# Substitutions in a nanobody designed against a Nitrospina oxidoreductase

The target is an NADP-dependent oxidoreductase domain-containing protein from Nitrospina sp., and the sequence used may represent a single domain. The site comprises a short strand, its flanking loops and neighbouring helical and strand surfaces. All structures and binding outcomes described here come from computation, not from experiment.

Target sequence: MVSLKKSGKAKTIGLSNFKADDLELLGNHIKEFNLNQIPYSLLDRGYEGKTLNLCKKNSLQYMAFSPTAQGLLARPMKEKDLEMPTRKMHHLFKPAIYSKAKKVWETVRIIASELGRNPIEVAIAWVLKQENIFTAIVGSRHPEQVEEFAPAGNLQLSVEHLSRLTEASNAFPAVKVRS

Starting nanobody (VHH, 126 residues): QVQLQESGGGLVQAGGSLRLSCAASGSIDSDYAMGWYRQAPGKEREFVAGIEPDGSINYADSVKGRFTISRDNAKNTVYLQMNSLKPEDTAVYYCAVGKSIYIYDLPPKPTLYLYWGQGTQVTVSS

Structure prediction before any mutation:
């Protein structure tokens, strides 16, 4: 039962965390949706691959949440970040993964310093330049609260800065593709 | 590919209780909502109860106060405790697993149920 045309109007209805298998079950109803709201950051590339290709094929763009990776890309990392109850179960806060995330944070920090900008702005700007990204959600735990950053965020990362960030992200241990 | 297996159905007298279980297997994660629907002969399938990934619970008005949904995330299992059963509760009960959609400016976030079990018969005799 997937006919939501009346309630959502095509421009205001989105999916949340739909992987390729979930999308395939929608069949032709996938056309009723415009967005798939998914986690996406320099530390979380899990919605690339099969899910991304299927979304592109069906004109379904990504609305990225957690573009700062639970704040790991927003500020200097502290050992106590690993001990917070809300973060202990998250894969990014496992000690071995967390220590490697520092290398990505350092790249973000250096580029932010070169640009005179906050690390948050650099992390978000990188996400907004990735394939099939419509916008990003920052500072809200509610997916319904949409902040559109493309017009307000005018930080333009150079090809060189994008390449450095992407290389740092590629060197981070891959999060399994969510298919 | 999520597979769902219901159990716990059967015949019970009015006023009695049953507990349904539904185990989910396959490619399931913590982002799935789990719920129960039912379908009586000649009627449309109707929502009974659902539990969201964040723990939020909803019941159909007809079962509120009598039925209790719960889940065990470690076992990927959802339960439906059905008390004070009535003959009108007679139906095939289906387990369902889905994911949230959002409708801009419209809380709460509805669930789109994608995966369904084969159903378990509950019969309440008068």
């Amino acid at each position: 039962m997937v006919s939501l045309k009346k309630s959502g109007k095509a421009k205001t209805i989105g999916l949340s965390n739909f992987k390729a298998d979930d999308l395939e079950l929608l069949g032709n109803h996938i056309k009723e949706f415009n967005l798939n709201q998914i986690p996406y950051s320099l530390l979380d590339r899990g919605y690339e691959g099969k899910t991304l290709n299927l979304c592109k094929k069906n004109s379904l763009q990504y609305m990225a949440f957690s573009p700062t990776a639970q704040g790991l890309l927003a500020r200097p990392m502290k050992e106590k970040d690993l001990e917070m109850p809300t973060r202990k179960m998250h894969h990014l806060f496992k000690p071995a993964i967390y220590s490697k995330a520092k290398k990505v944070w350092e790249t973000v920090r250096i580029i932010a310093s070169e640009l005179g900008r906050n690390p948050i702005e650099v992390a978000i700007a990188w996400v907004l330049k990735q394939e099939n990204i419509f916008t990003a959600i920052v500072g809200s735990r509610h997916p319904e609260q949409v902040e559109e950053f493309a017009p307000a965020g005018n930080l333009q990362l150079s090809v060189e800065h994008l390449s450095r960030l992407t290389e740092a992200s590629n060197a981070f241990p891959a999060v399994k593709v969510r298919s | 590919q999520v597979q769902l297996q219901e159990s716990g159905g059967g015949l019970v007298q009015a006023g009695g209780s049953l507990r349904l279980s539904c185990a989910a297997s396959g490619s399931i994660d913590s982002d799935y909502a789990m719920g129960w629907y039912r379908q009586a002969p000649g009627k449309e399938r109707e929502f009974v109860a659902g539990i969201e990934p964040d723990g939020s619970i909803n019941y159909a008005d007809s079962v509120k106060g009598r039925f209790t949904i719960s889940r065990d995330n470690a076992k990927n299992t959802v339960y439906l405790q059905m008390n004070s059963l009535k003959p009108e509760d007679t139906a095939v009960y289906y387990c369902a697993v889905g994911k949230s959609i959002y409708i801009y400016d419209l809380p709460p976030k509805p669930t789109l149920y994608l995966y369904w079990g084969q159903g378990t018969q509950v019969t309440v005799s008068s």

Residues are numbered sequentially along each chain, not by an antibody scheme. The starting nanobody cannot be placed on the target with confidence. Each trial modifies the working design, meaning the best so far, and is compared with it.

## CDR1 and the target's N17 loop

Trial 1 makes D31N, a predicted gain. The binder now adopts a defined pose, with its N31 against target N17. Asparagine keeps the size of aspartate without the charge, which may suit this neutral, polar neighbour. The variant becomes the working design.

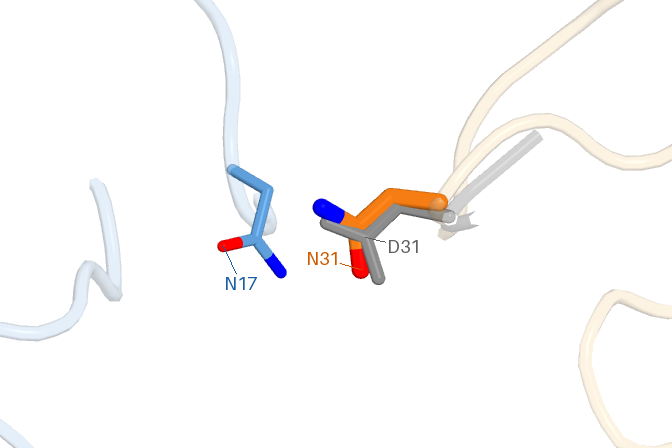
D31N beside target N17, with the old side chain in gray, the new one in orange and target residues in blue. Only one of the repeated predictions is pictured each time, with dashes for its possible hydrogen bonds; the text goes by what most predictions agree on, which may be fewer bonds.

## CDR3 along the target strand

Trial 2 combines Y102F and P110Q, for a large predicted gain. Binder residue 102 keeps its backbone hydrogen bond to target G14 and its contact with Q37, while the phenylalanine also lies against G14, L15 and M63. Removing the hydroxyl plausibly lets the ring settle into this largely nonpolar patch. Binder Y104 gains target M63 and F134, although L112 leaves target F18. Q110 only grazes target M1 and L4, where proline had no stable contact. Neither substitution is tested alone, and both are carried forward.

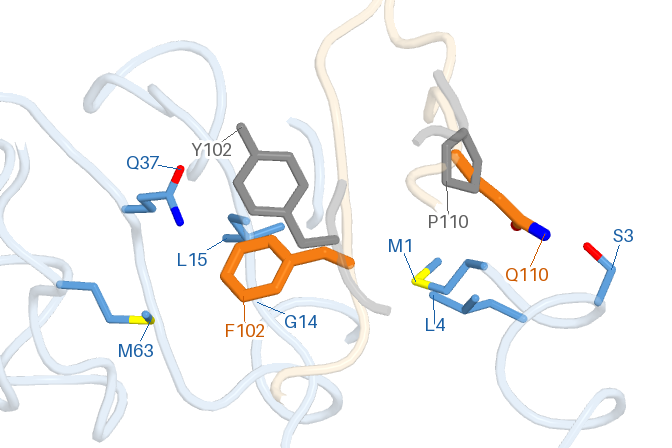
Y102F and P110Q, with target M1, S3, L4, G14, L15, Q37 and M63.

In trial 3, F102I with I103L is expected to hurt. I102 retains the backbone bond but loses the ring's packing against target G14, L15 and M63, touching S16 and Q37 instead. Residue 103 moves from target L4 to I13, and Y104 loses F134. New hydrogen bonds from binder Y104 to target Q37 and from D105 to the K11 backbone apparently do not compensate.

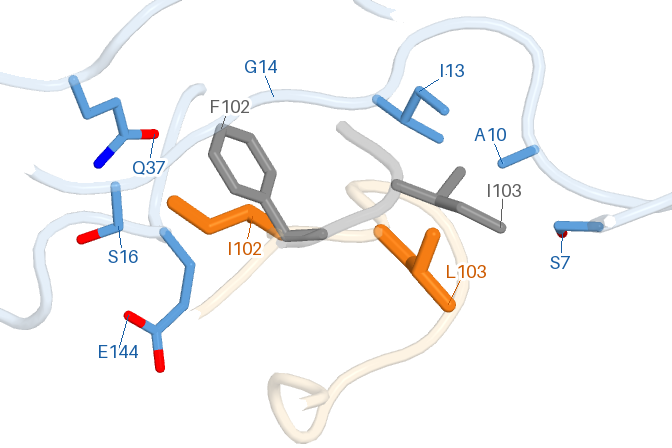
F102I and I103L, with target residues including I13, G14, S16 and Q37.

Trial 4, P107G, leaves predicted binding about the same. Neither proline nor glycine holds a contact here. Elsewhere, binder F102 gains target L35 and I103 loses L4. The substitution is not kept.

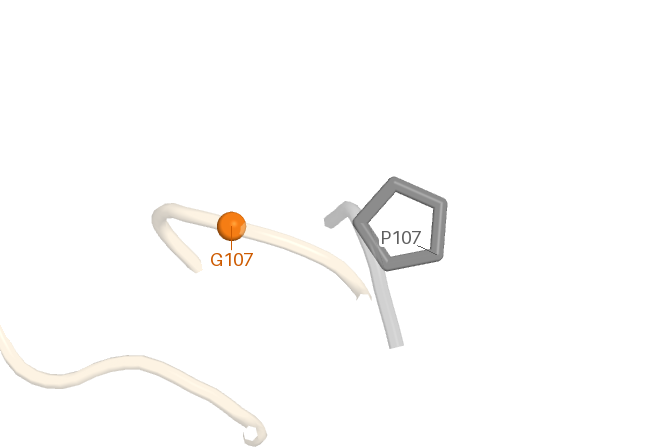
P107G, with no target residue close enough to draw.

Trial 5 pairs D105E with P107G, again with no appreciable predicted change. Both positions lack lasting target contacts before and after, and F102 again reaches target L35. Neither is retained.

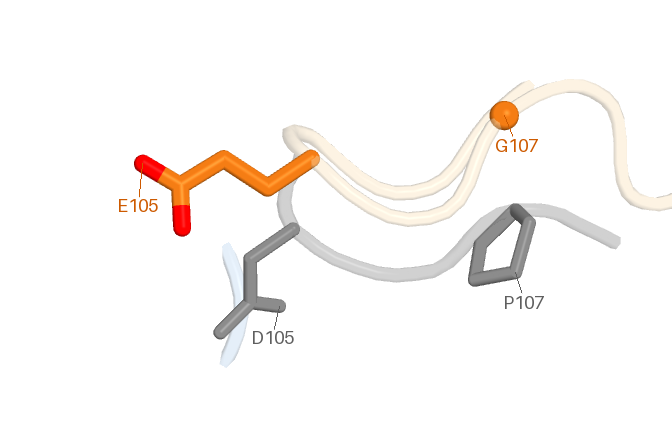
D105E and P107G, with no target residue within drawing range.

P107G and T111I, in trial 6, give an equivalent predicted binder. Neither position engages the target. Binder F102 gains target L35 and L112 regains F18, while I103 loses L4. Such peripheral exchanges seem to matter little, and the working design stands.

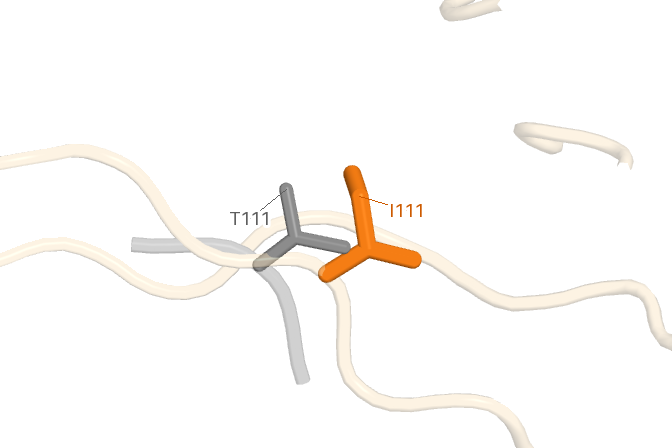
T111I, with no target residue near enough to show.

Trial 7 makes F102L alone and yields a poorer predicted binder. Like isoleucine, leucine preserves the backbone bond and touches target S16 and Q37, but gives up the packing against G14, L15 and M63. Binder Y104 trades target F134 for V146. This isolated change suggests that hydrophobicity is not enough at 102, and that the patch suits the reach and flat face of phenylalanine.

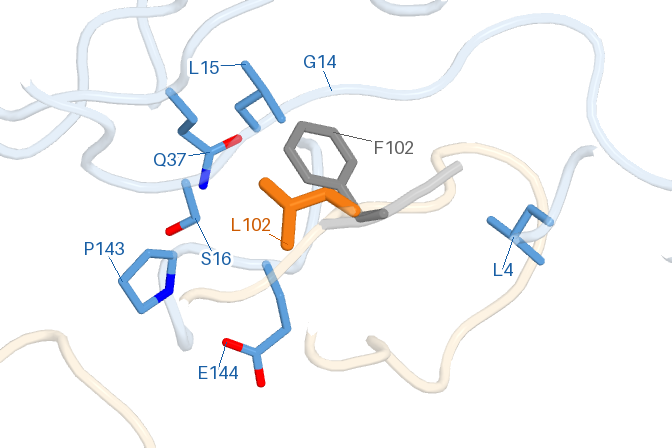
F102L, with target residues including G14, L15, S16 and Q37.

In trial 8, I101T, Y104F and Y115R together are predicted to be roughly neutral. T101 keeps target F33 but loses M1. F104 keeps the backbone bond to target T12 and contact with T12 and M63, losing F134. R115 lies against target L25 as tyrosine did, and F102 adds L35. The tyrosine hydroxyl at 104 appears dispensable in this combination, which is not adopted.

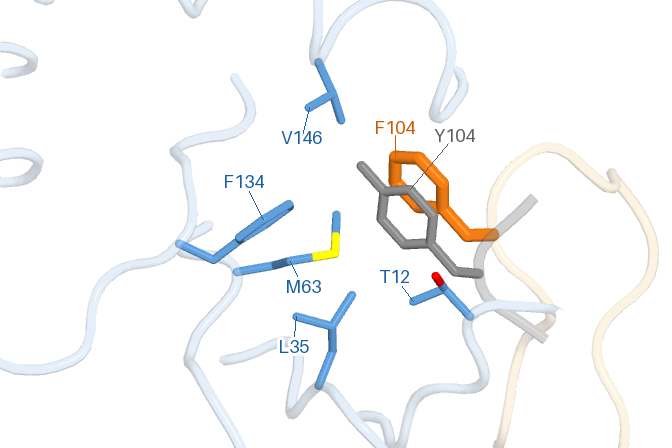
Y104F, with target T12, L35, M63, F134 and V146.

Trial 9 tests D105E by itself, with no clear predicted effect. The longer acidic side chain, like aspartate, finds no steady partner on the target, and is not kept.

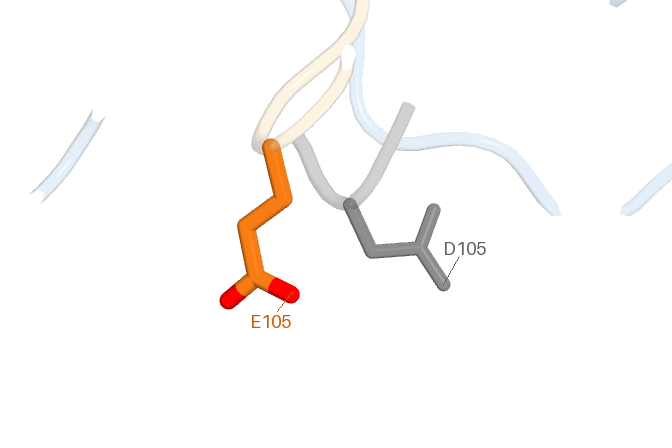
D105E, with no target residue close enough to appear.

Trial 10 introduces I101V, F102L and Y104T, and the result is a large predicted loss. The pose shifts. V101 touches target T12 and F33, while L102 bonds to the backbone of I13 and G14 but lacks the L15 and M63 contacts. T104 touches only I13, forfeiting the T12 backbone bond and the ring's packing. Binder I103 leaves target L4; L112 reaches L4 and F18, and W116 bonds to the M1 backbone. Removing both rings probably unseats the loop, though the contribution of each substitution is unresolved.

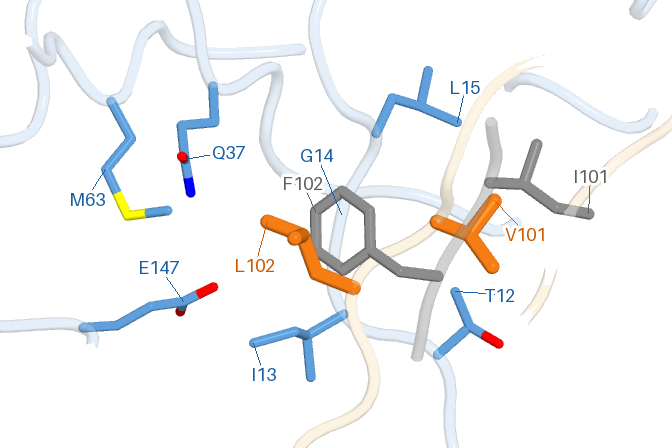
F102L and I101V, with target residues including T12, I13, G14, L15, Q37 and M63.

With S100P and Y104F, trial 11 is a poorer predicted binder. P100 retains a backbone bond to target S16 and adds packing there. F104 keeps its T12 and M63 contacts and exchanges F134 for L35 and V146. These contacts do not explain the loss. Because Y104F was tolerated in trial 8, the constrained backbone of proline is a possible cause, but it is not tested alone.

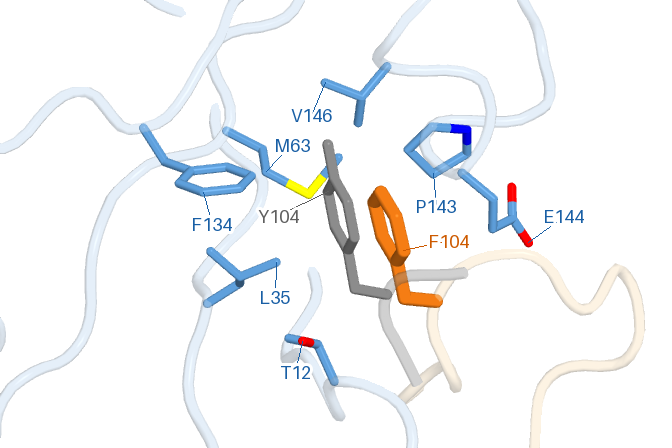
Y104F, with target residues including T12, L35, M63, F134 and V146.

Trial 12 combines S100V, F102L and Y115L, which are expected to hurt severely. No reliable pose remains, so the former contacts with target S16, the patch around G14, and L25 cannot be followed. F102L is unfavourable alone, and the other substitutions may compound its effect.

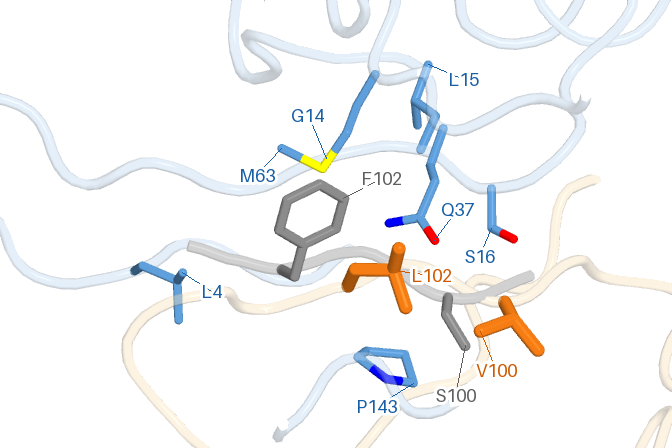
F102L and S100V, with target residues including G14, L15, S16, Q37 and M63.

## The CDR1 edge of the interface

N31R, in trial 13, brings a predicted loss. Arginine does not maintain the contact with target N17, and the salt bridge between binder D29 and target K19 disappears. A long, positive side chain may fit poorly near that lysine. Since aspartate also fares worse than asparagine, the position seems to prefer a compact, uncharged residue.

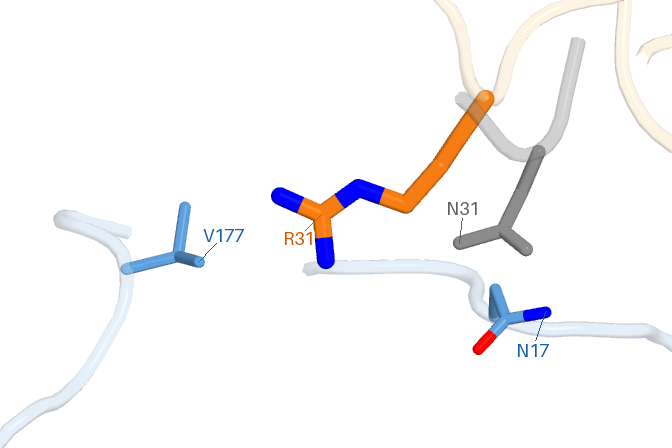
N31R, with target N17 and V177.

## The middle of CDR3 and its surroundings

Trial 14 isolates T111I, and predicted binding is essentially unchanged. Neither side chain stays in contact with the target, so the added hydrophobic surface has no evident partner. Threonine remains.

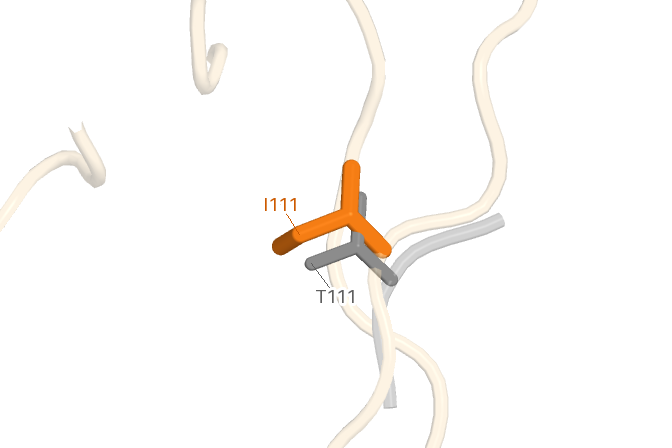
T111I, with no target residue in range to draw.

In trial 15, D105E, L106N and P108R are together expected to help. Whereas D105 had no stable contact, E105 rests against target K11 and T12 and hydrogen-bonds to both the backbone and side chain of T12. Positions 106 and 108 remain unengaged. D105E was neutral in trials 5 and 9, so its neighbours may reshape the loop and bring the glutamate within reach. All three enter the working design.

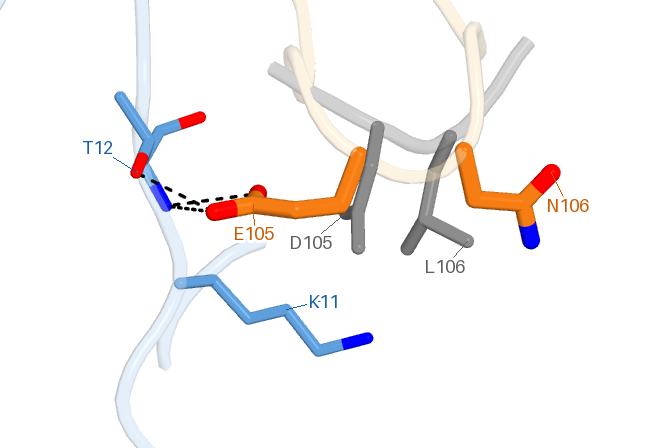
D105E and L106N, with target K11 and T12.

Trial 16 makes I103R, R108S and L112N, and gives a much poorer predicted binder. R103 touches target I13 in place of L4 and K11, and binder E105 loses a hydrogen bond to T12. N112 skims target L26 and F33, losing leucine's marginal contact with F18, while position 108 still has no partner. Binder S27 gains a backbone hydrogen bond to target K19. A positive charge at 103 may be ill suited to the surface formed by L4 and K11, but the substitutions are not separated.

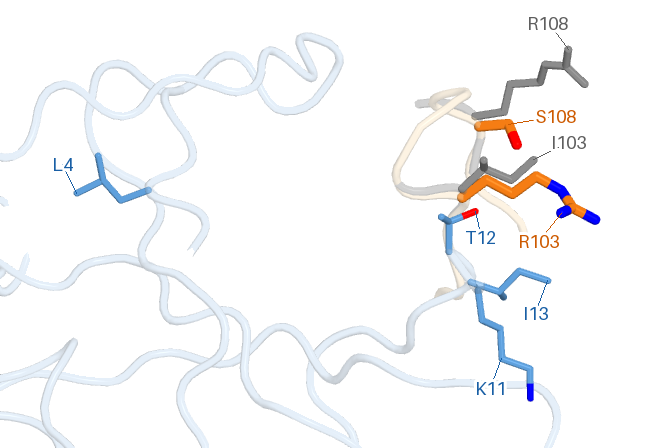
I103R and R108S, with target L4, K11, T12 and I13.

## The complex as a whole

The best design is that of trial 15, carrying D31N, Y102F, D105E, L106N, P108R and P110Q. It is a far better predicted binder than the start, and its interface is modelled with confidence.

Final sequence: QVQLQESGGGLVQAGGSLRLSCAASGSIDSNYAMGWYRQAPGKEREFVAGIEPDGSINYADSVKGRFTISRDNAKNTVYLQMNSLKPEDTAVYYCAVGKSIFIYENPRKQTLYLYWGQGTQVTVSS

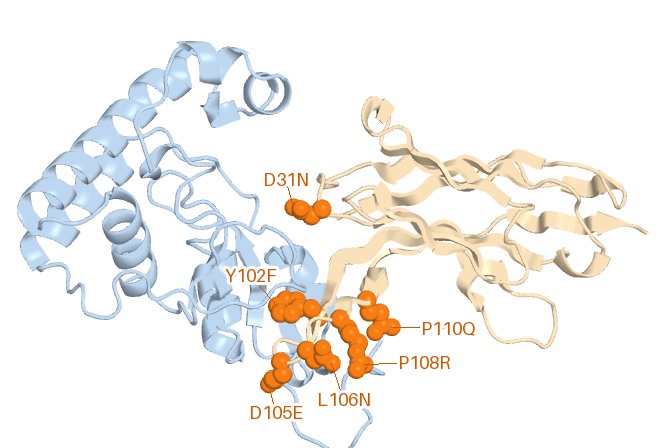
The final complex, with the target in pale blue, the binder in pale orange and side chains that differ from the start as orange spheres.

## What the predictions favor

The predictions favor a CDR3 that runs along the target strand, with backbone hydrogen bonds from binder S100, F102 and Y104 to target S16, G14 and T12. Position 102 does best with phenylalanine, against target L15, Q37 and M63. Position 104 appears to need an aromatic ring; the final tyrosine contacts target L35, M63, F134 and V146 and bonds to E148. Between these, binder I101 and I103 supply nonpolar contacts around target L4, although threonine is tolerated at 101 in one combination.

At the edges, the models favor a compact neutral amide at binder 31, beside target N17, and glutamate at 105, which reaches target T12 when accompanied by N106 and R108. The final model also has salt bridges from binder D29 to target K19 and from K99 to target D22, neither tested by substitution. Binder positions 107 and 111 show little preference among the residues tried.

The predictions disfavor aliphatic replacements for F102 and either aspartate or arginine at 31. Proline or valine at 100, leucine or arginine at 103, threonine at 104 and asparagine at 112 also warrant caution, although each appears only in unfavourable combinations and never alone.